# Designing a minibinder for a Lactococcus putative transcriptional regulator

The target is a putative transcriptional regulator from Lactococcus.

Target sequence: MAENQLFYPRLEELIRLSKKSFNQVERDLGYPRNALHNYKNGVEPSGIRLIELAHYFGVTPEYLLGISNDKKKNGTRIIFESLNDYHKKDLCIICQEWLLSSK

Starting binder sequence: PSELMKKLKEMYSIVKNTDDIETLLRVRKELKEIDLTFPDNEYNPKTEEDKNASLIALTMEAIEHKLEELQ

The predicted pose of the binder on its target:
Amino acid sequence: MAENQLFYPRLEELIRLSKKSFNQVERDLGYPRNALHNYKNGVEPSGIRLIELAHYFGVTPEYLLGISNDKKKNGTRIIFESLNDYHKKDLCIICQEWLLSSK
Amino acid sequence: PSELMKKLKEMYSIVKNTDDIETLLRVRKELKEIDLTFPDNEYNPKTEEDKNASLIALTMEAIEHKLEELQ
């Protein structure tokens, strides 16, 4: 239950960066008053709430759970995989040129 | 403790000890109605009002966990 020590600190930081109060986030999401404060005391979010919080802040559920340090899915990989073969080759050339010229 | 706090503690106990989905849904609805009566005040965990609100939120989280488990 309390083995994931990163959920509340990451949630708290996301709220702080959003410049909203805990109560405002609770109202935006339709949560009961003090739901987010309770997570400080080791209350585990339900799966639905975890997903809703992740979506609200634009991060992955894995980031909130502390499973990943990446706030977003690997957008670079997703972009590359969506390219046609011509653009994939062009991007590889661009990256290779950058690697040969950078430190 | 206040009469509201006694009621909220009883509802929490019911939620922790039941696997009846209909009961969980009824308690969730009642708790939401109670939560809507609370004003937006600055968080202060020492006040009776915030203690009541925190227990409601705790109980509603427990309901969601049980519903996920039973469904």

All structures and outcomes here are computed predictions, plausible but untested by experiment.

## Mutant 1

In a binder loop, P39 grazes target R33, while D40 lies against target R27 and forms a salt bridge with it. What follows from P to T at position 39 and D to Q at position 40?

Result: Predicted binding is far weaker than for the starting design, which remains the baseline, the best design so far. The model cannot place the mutant reliably. Losing the charge, proline's rigidity or both may be responsible.

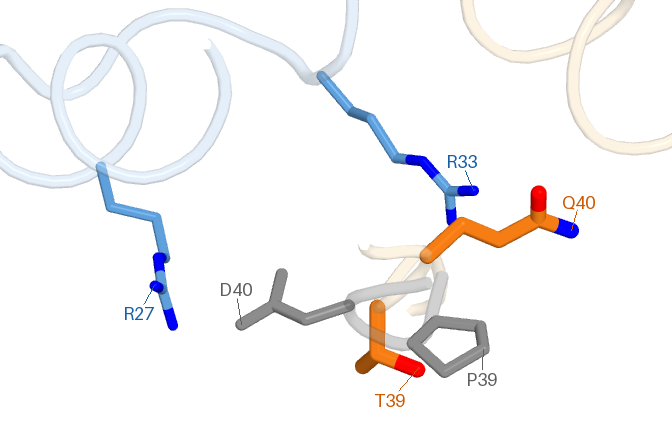
Replacements P to T at 39 and D to Q at 40, overlaid on the baseline pose, with old side chains gray, new ones orange, and target R27 and R33 blue. In every panel, a dashed line is a polar contact in that particular model; the text follows the consensus of the predictions, so the two can differ.

## Mutant 2

Binder M60, in helix 3, rests against target P32. How does M to D at position 60 fare?

Result: The predicted loss is large, with no dependable docking. In these surroundings, a short, charged side chain may be a poor substitute for methionine's nonpolar contact.

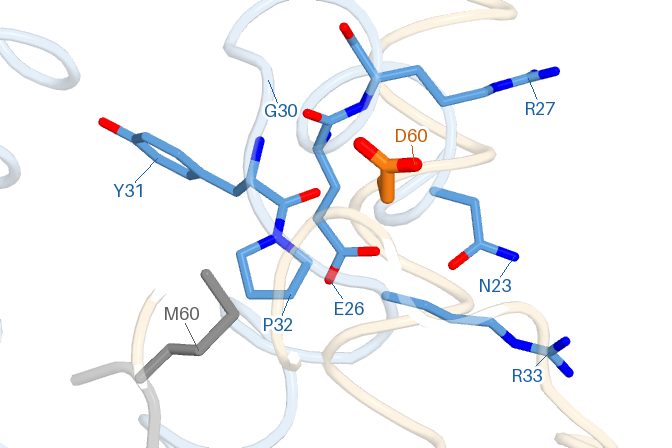
M to D at 60, overlaid on the baseline pose, with target residues including P32 and R33.

## Mutant 3

Binder loop residue D40 pairs with target R27. In helix 3, E64 brushes target S46, and H65 contacts target E44 and S46, hydrogen bonding to the E44 backbone. What happens with D to L at position 40, E to P at position 64 and H to D at position 65?

Result: The mutant underperforms badly in silico, and its placement is uncertain. Proline may disrupt the helix, though the other replacements also endanger polar contacts.

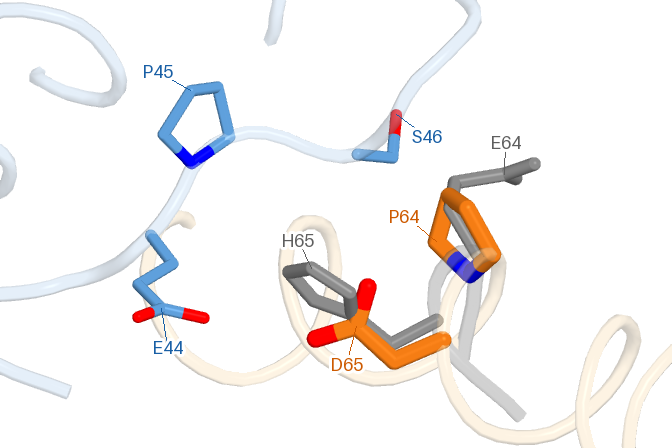
E to P at 64 and H to D at 65, overlaid near target E44, P45 and S46.

## Mutant 4

In binder helix 2, K32 skims target G30, while D35 touches target P32 and hydrogen bonds to the target's R33 backbone. Binder loop residue N41 makes a backbone hydrogen bond to target N23. What comes of K to H at position 32, D to W at position 35 and N to Q at position 41?

Result: Predicted binding is weaker. Binder W35 lies against target G30, Y31 and P32, H32 has no lasting contact, and Q41 only grazes target N23 and R33. The added packing may not make up for the missing hydrogen bonds.

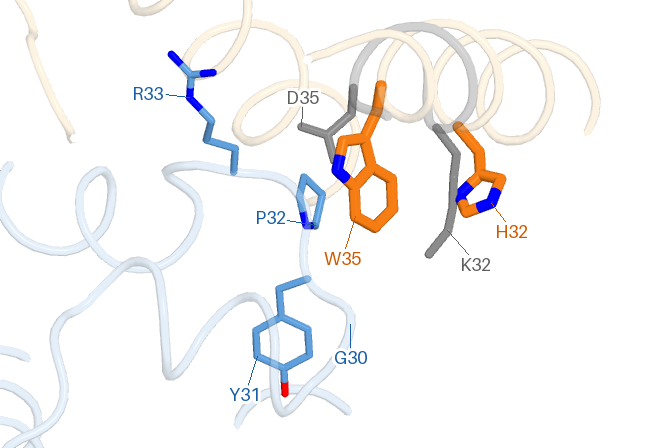
D to W at 35 and K to H at 32, with target G30, Y31, P32 and R33.

## Mutant 5

The backbone of binder loop residue N41 bonds to target N23, and E64 in helix 3 hardly reaches target S46. What do N to S at position 41 and E to L at position 64 do?

Result: They bring a predicted gain, and both enter the baseline. Binder S41 keeps the backbone bond and adds a hydrogen bond to target R33, while L64 nestles against target S46, I48 and R49. Binder E61 gains a hydrogen bond to target S46 but stops packing against R49. Leucine's nonpolar fit and the new bonds could each contribute.

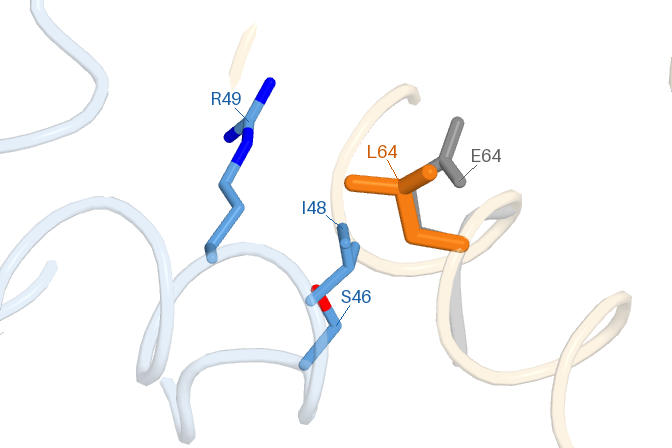
E to L at 64, with target S46, I48 and R49.

## Mutant 6

In binder helix 3, L64 contacts target S46, I48 and R49, while E68 touches target S46 and hydrogen bonds to the backbone of G47 and I48. How do L to F at position 64 and E to D at position 68 compare?

Result: The pair is predicted to diminish binding sharply, and no reliable complex emerges. Phenylalanine may be too bulky, or aspartate too short to reach the backbone.

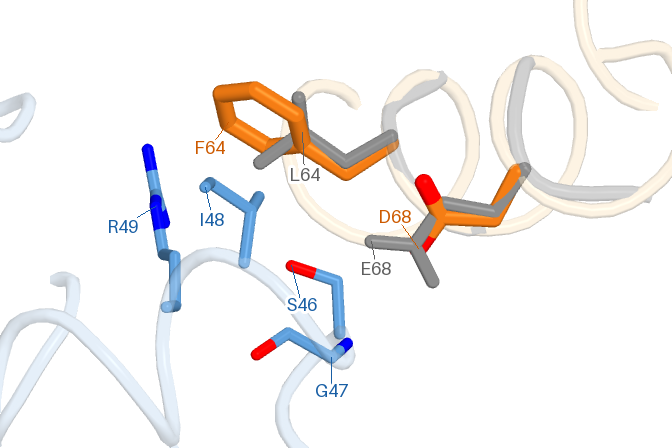
L to F at 64 and E to D at 68, overlaid near target S46, G47, I48 and R49.

## Mutant 7

Earlier in binder helix 3, E49 lightly touches target R33, and A57 sits against target P32 and A35. What about E to R at position 49 with A to I at position 57?

Result: Predicted binding is much weaker, with the docking unresolved. Branched isoleucine may crowd a space suited to alanine, and arginine may repel target R33.

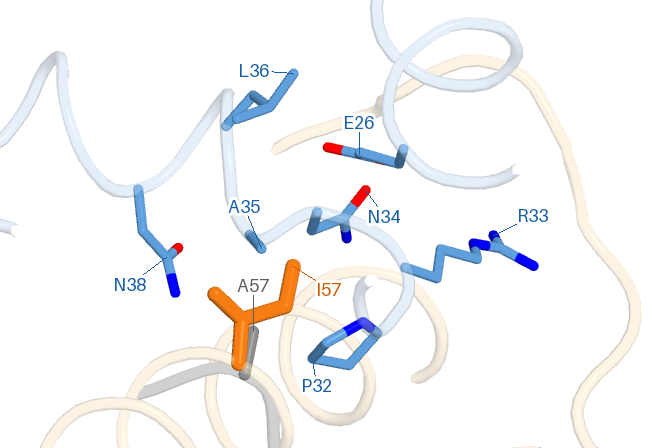
A to I at 57, overlaid on the baseline pose, with target residues including P32 and A35.

## Mutant 8

In the current baseline, binder loop residue P39 makes a backbone hydrogen bond to target R33. What is the effect of P to G at position 39?

Result: A large predicted loss follows, without a trustworthy pose. Glycine can make the same backbone bond, so proline's contribution is probably to hold the loop in shape.

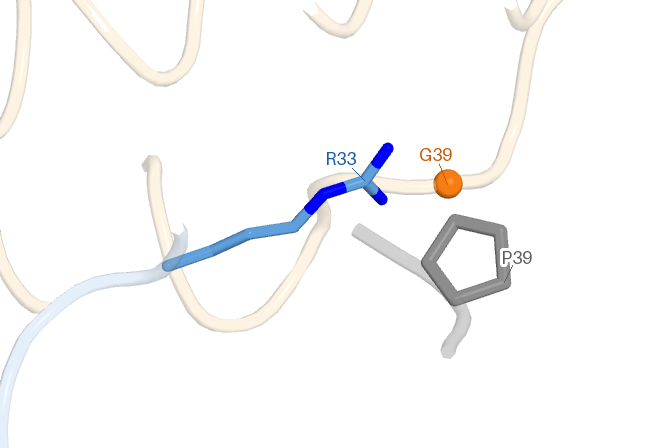
P to G at 39, overlaid near target R33.

## Mutant 9

Binder S41, in the same loop, hydrogen bonds to target R33 and, through its backbone, to target N23. How does S to R at position 41 perform?

Result: It greatly underperforms in silico and finds no convincing fit. A long, positive side chain probably sits poorly beside target R33.

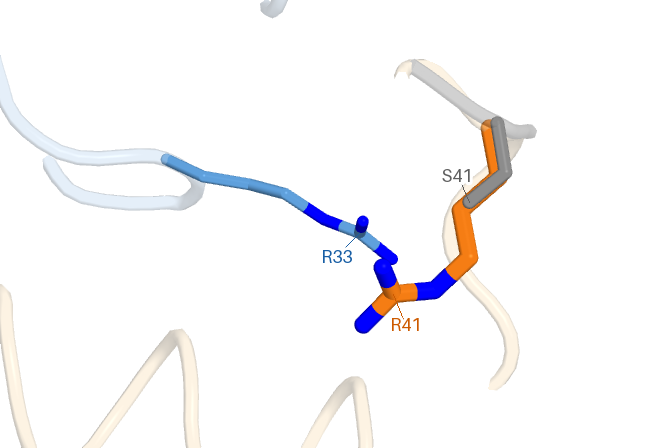
S to R at 41, overlaid near target R33.

## Mutant 10

In binder helix 3, E61 forms a salt bridge with target R49, hydrogen bonds to target Y39 and S46, and lies against target Y39, V43 and P45. Binder H65 contacts target E44 and S46. What follows from E to Y at position 61 and H to Y at position 65?

Result: Predicted binding is far weaker, and the arrangement is uncertain. The large rings may not fit, and tyrosine cannot supply glutamate's charge.

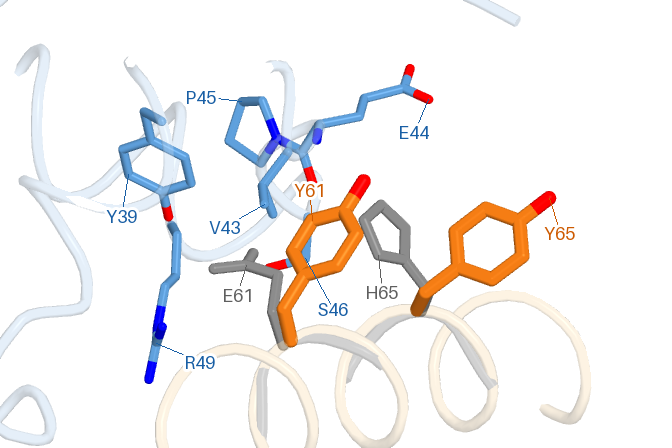
E to Y at 61 and H to Y at 65, overlaid near target residues including Y39, E44, S46 and R49.

## Mutant 11

Binder D35, in helix 2, touches target P32 and bonds to the target's R33 backbone. What does D to E at position 35 do?

Result: Predicted binding is essentially unchanged, and the baseline keeps D35. Glutamate preserves both contacts, suggesting that either acid serves. Binder D40 loses its salt bridge to target R27, and binder S41 its backbone bond to target N23, so those links may be dispensable.

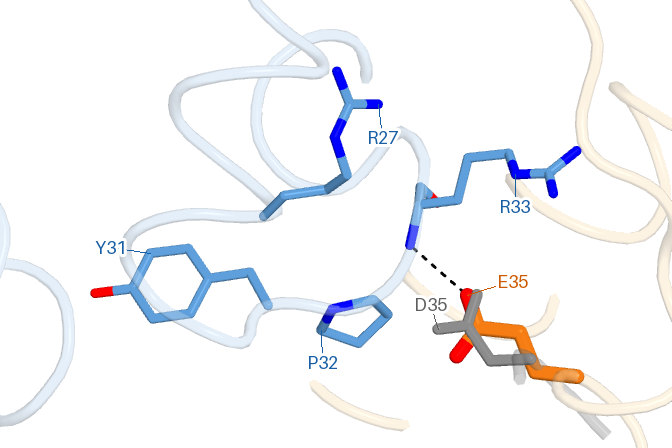
D to E at 35, with target R27, Y31, P32 and R33.

## Mutant 12

Binder D35 in helix 2 bonds to the target backbone at R33, as E68 in helix 3 does at G47 and I48. Binder A57 meets target P32 and A35. What happens with D to N at position 35, A to I at position 57 and E to I at position 68?

Result: The predicted loss is severe, leaving no credible pose. Isoleucine may crowd position 57 and cannot make side-chain hydrogen bonds at 68, but no single cause is isolated.

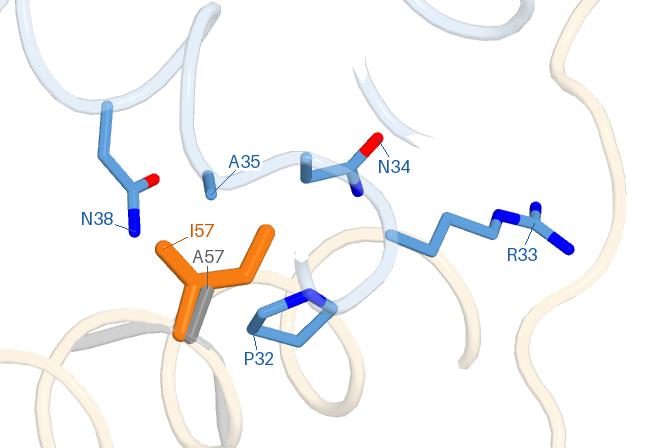
A to I at 57, overlaid near target P32, R33, N34, A35 and N38.

## Mutant 13

Binder I56, in helix 3, makes only glancing contact with target P32. How does I to V at position 56 fare?

Result: It outperforms the baseline in silico and is carried forward. Valine has no persistent target contact, while binder S41 gains a backbone hydrogen bond to target R33. The effect may be indirect, since the contacts at 56 do not explain it.

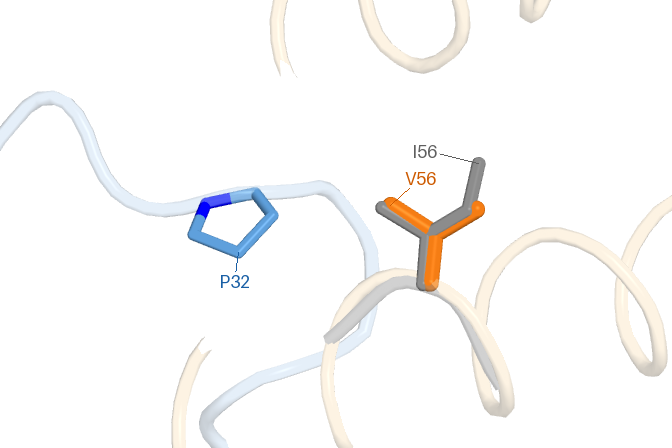
I to V at 56, with target P32.

## Mutant 14

In binder helix 3, E61 makes polar links to target Y39, S46 and R49, and E68 to the target backbone at G47 and I48. What comes of E to L at position 61 and E to N at position 68?

Result: Together they are predicted to diminish binding greatly, with no clear docking. Leucine cannot reproduce those polar links, and asparagine may fall short of the backbone.

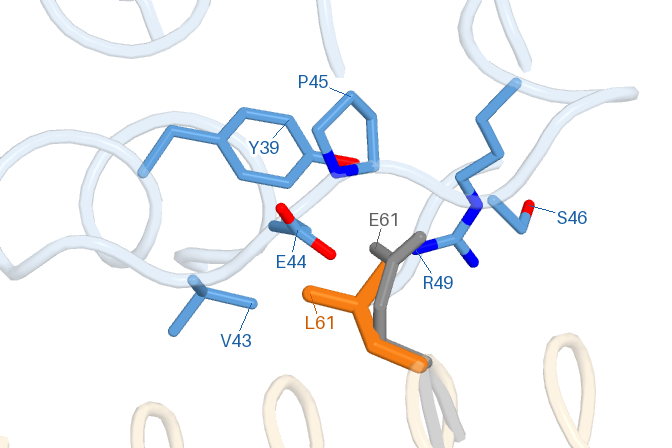
E to L at 61, overlaid near target residues including Y39, S46 and R49.

## Mutant 15

Binder P1 at the chain's start, K7 in helix 1 and K29 in helix 2 all lack sustained target contact. What about P to E at position 1, K to R at position 7 and K to E at position 29?

Result: Predicted binding is far weaker, and the mutant cannot be placed with confidence. The interface contacts offer no explanation.

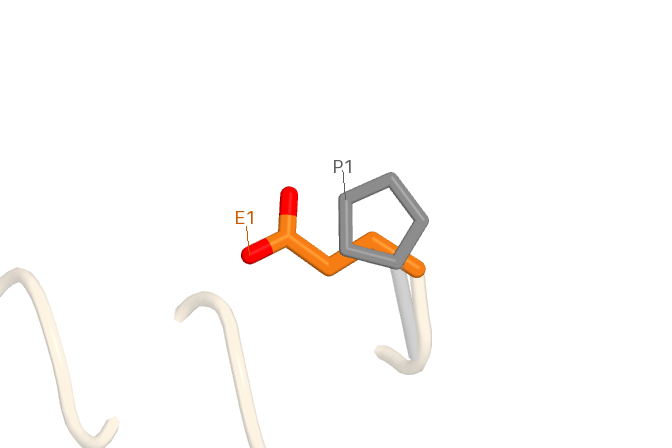
P to E at 1, overlaid on the baseline pose, with no target residue close enough to draw.

## Mutant 16

Binder loop residue P39 still bonds through its backbone to target R33. With V56 now in the baseline, what does P to G at position 39 do?

Result: Again the predicted loss is large and the pose unreliable, supporting the inference that this loop needs proline's stiffness.

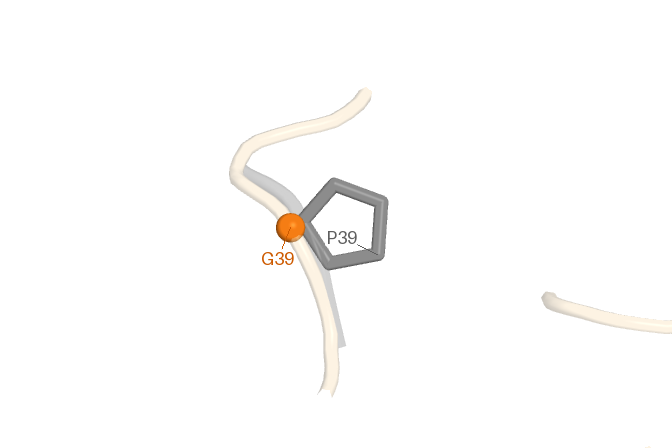
P to G at 39, overlaid on the baseline pose, with no target residue in drawing range.

## Mutant 17

Binder E3, in helix 1, has no regular target contact. In helix 3, L58 rests on target V43 and M60 on target P32. What follows from E to K at position 3, L to K at position 58 and M to D at position 60?

Result: The combination is predicted to boost binding and becomes the baseline. Binder K3 makes no lasting contact, K58 still meets target V43, and D60 touches target P32 while adding a salt bridge to target R49. Binder R28 now lies near that same arginine, a possible repulsion.

The salt bridge may help, yet D60 alone gives a large predicted loss in mutant 2. Its value apparently depends on the new lysines, the replacements kept earlier, or both.

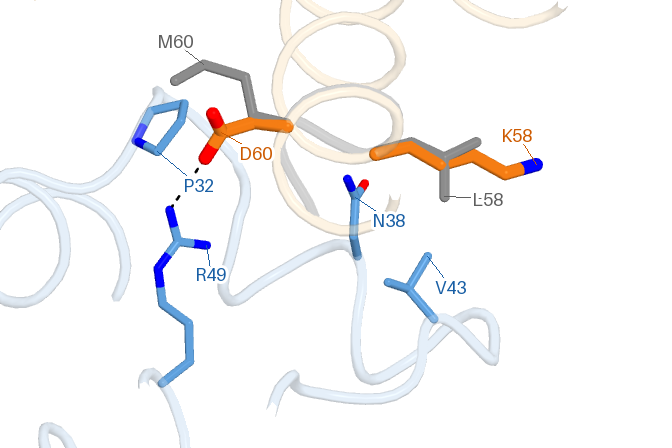
M to D at 60 and L to K at 58, with target P32, N38, V43 and R49.

## Mutant 18

Binder D35, in helix 2, retains its contact with target P32 and its bond to the target's R33 backbone. How does D to R at position 35 compare?

Result: It underperforms in silico. Arginine still touches target P32 but bonds to the backbone of target G30 and Y31 instead. Binder S41 trades its backbone bond to target R33 for a side-chain one. As with tryptophan, losing the link from position 35 to target R33 may be the cost.

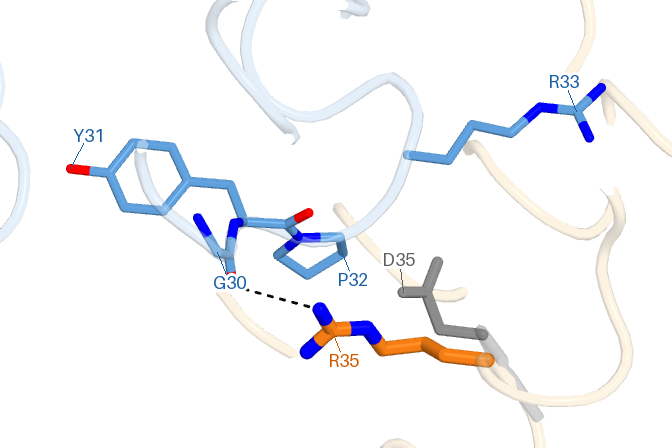
D to R at 35, with target G30, Y31, P32 and R33.

## Mutant 19

Along binder helix 3, D50 forms a salt bridge with target R33 and hydrogen bonds to target N34, A57 touches target A35, and E61 links to target Y39, S46 and R49. What happens with D to A at position 50, A to K at position 57 and E to I at position 61?

Result: Predicted binding is much weaker, with no dependable complex. Removing acids and adding a bulky lysine probably suits this arginine-bearing surface poorly.

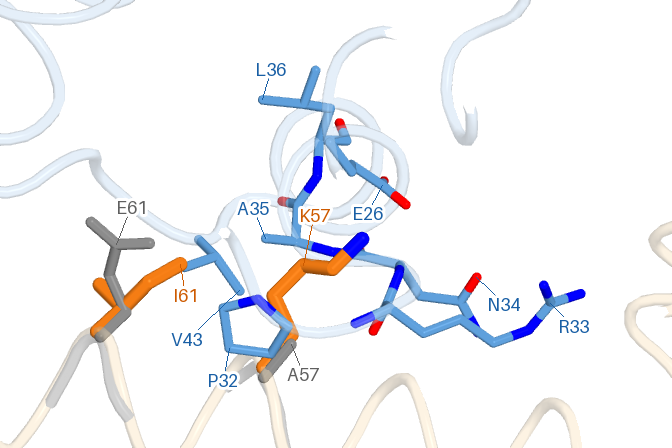
E to I at 61 and A to K at 57, overlaid near target residues including R33, A35 and V43.

## The final design and what the target wants

Mutant 17 is the overall best, with far stronger predicted binding than the start. It carries the replacements that introduce K3, S41, V56, K58, D60 and L64.

Final binder sequence: PSKLMKKLKEMYSIVKNTDDIETLLRVRKELKEIDLTFPDSEYNPKTEEDKNASLVAKTDEAILHKLEELQ

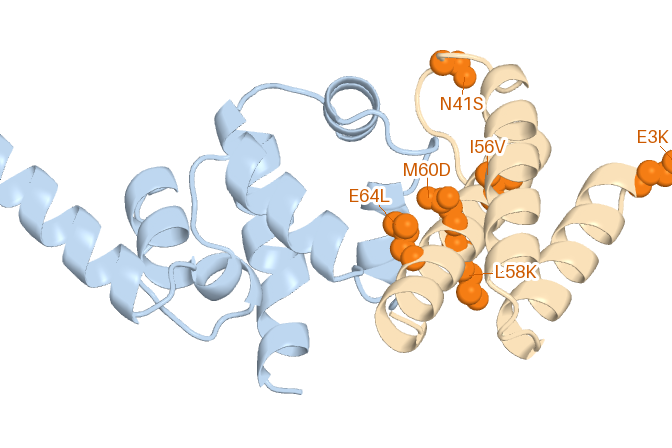
The final complex, with the target pale blue, the binder pale orange and side chains that differ from the start as orange spheres.

The predictions favor an interface carried mainly by binder helix 3, with acids facing the target's arginines and backbone: D50 at target R33 and N34, E61 at target Y39, S46 and R49, and E68 at target G47 and I48. Among these sit a small alanine at 57, a nonpolar leucine at 64 and a hydrogen-bonding histidine at 65. The evidence for all these positions comes from combined replacements. Valine is preferred to isoleucine at 56, while aspartate at 60 is favored only alongside other changes.

Outside that helix, the predictions favor an acid at binder position 35, proline at 39 and a small polar residue at 41, all engaging target R33. Binder Y43 and S54 also contact target N34, but their importance is untested.

The modelled losses argue against bulk at 57, arginine at 35 or 41, glycine at 39 and removal of the glutamates at 61 and 68, and probably against proline within helix 3. Even replacements away from the interface can carry a large predicted cost.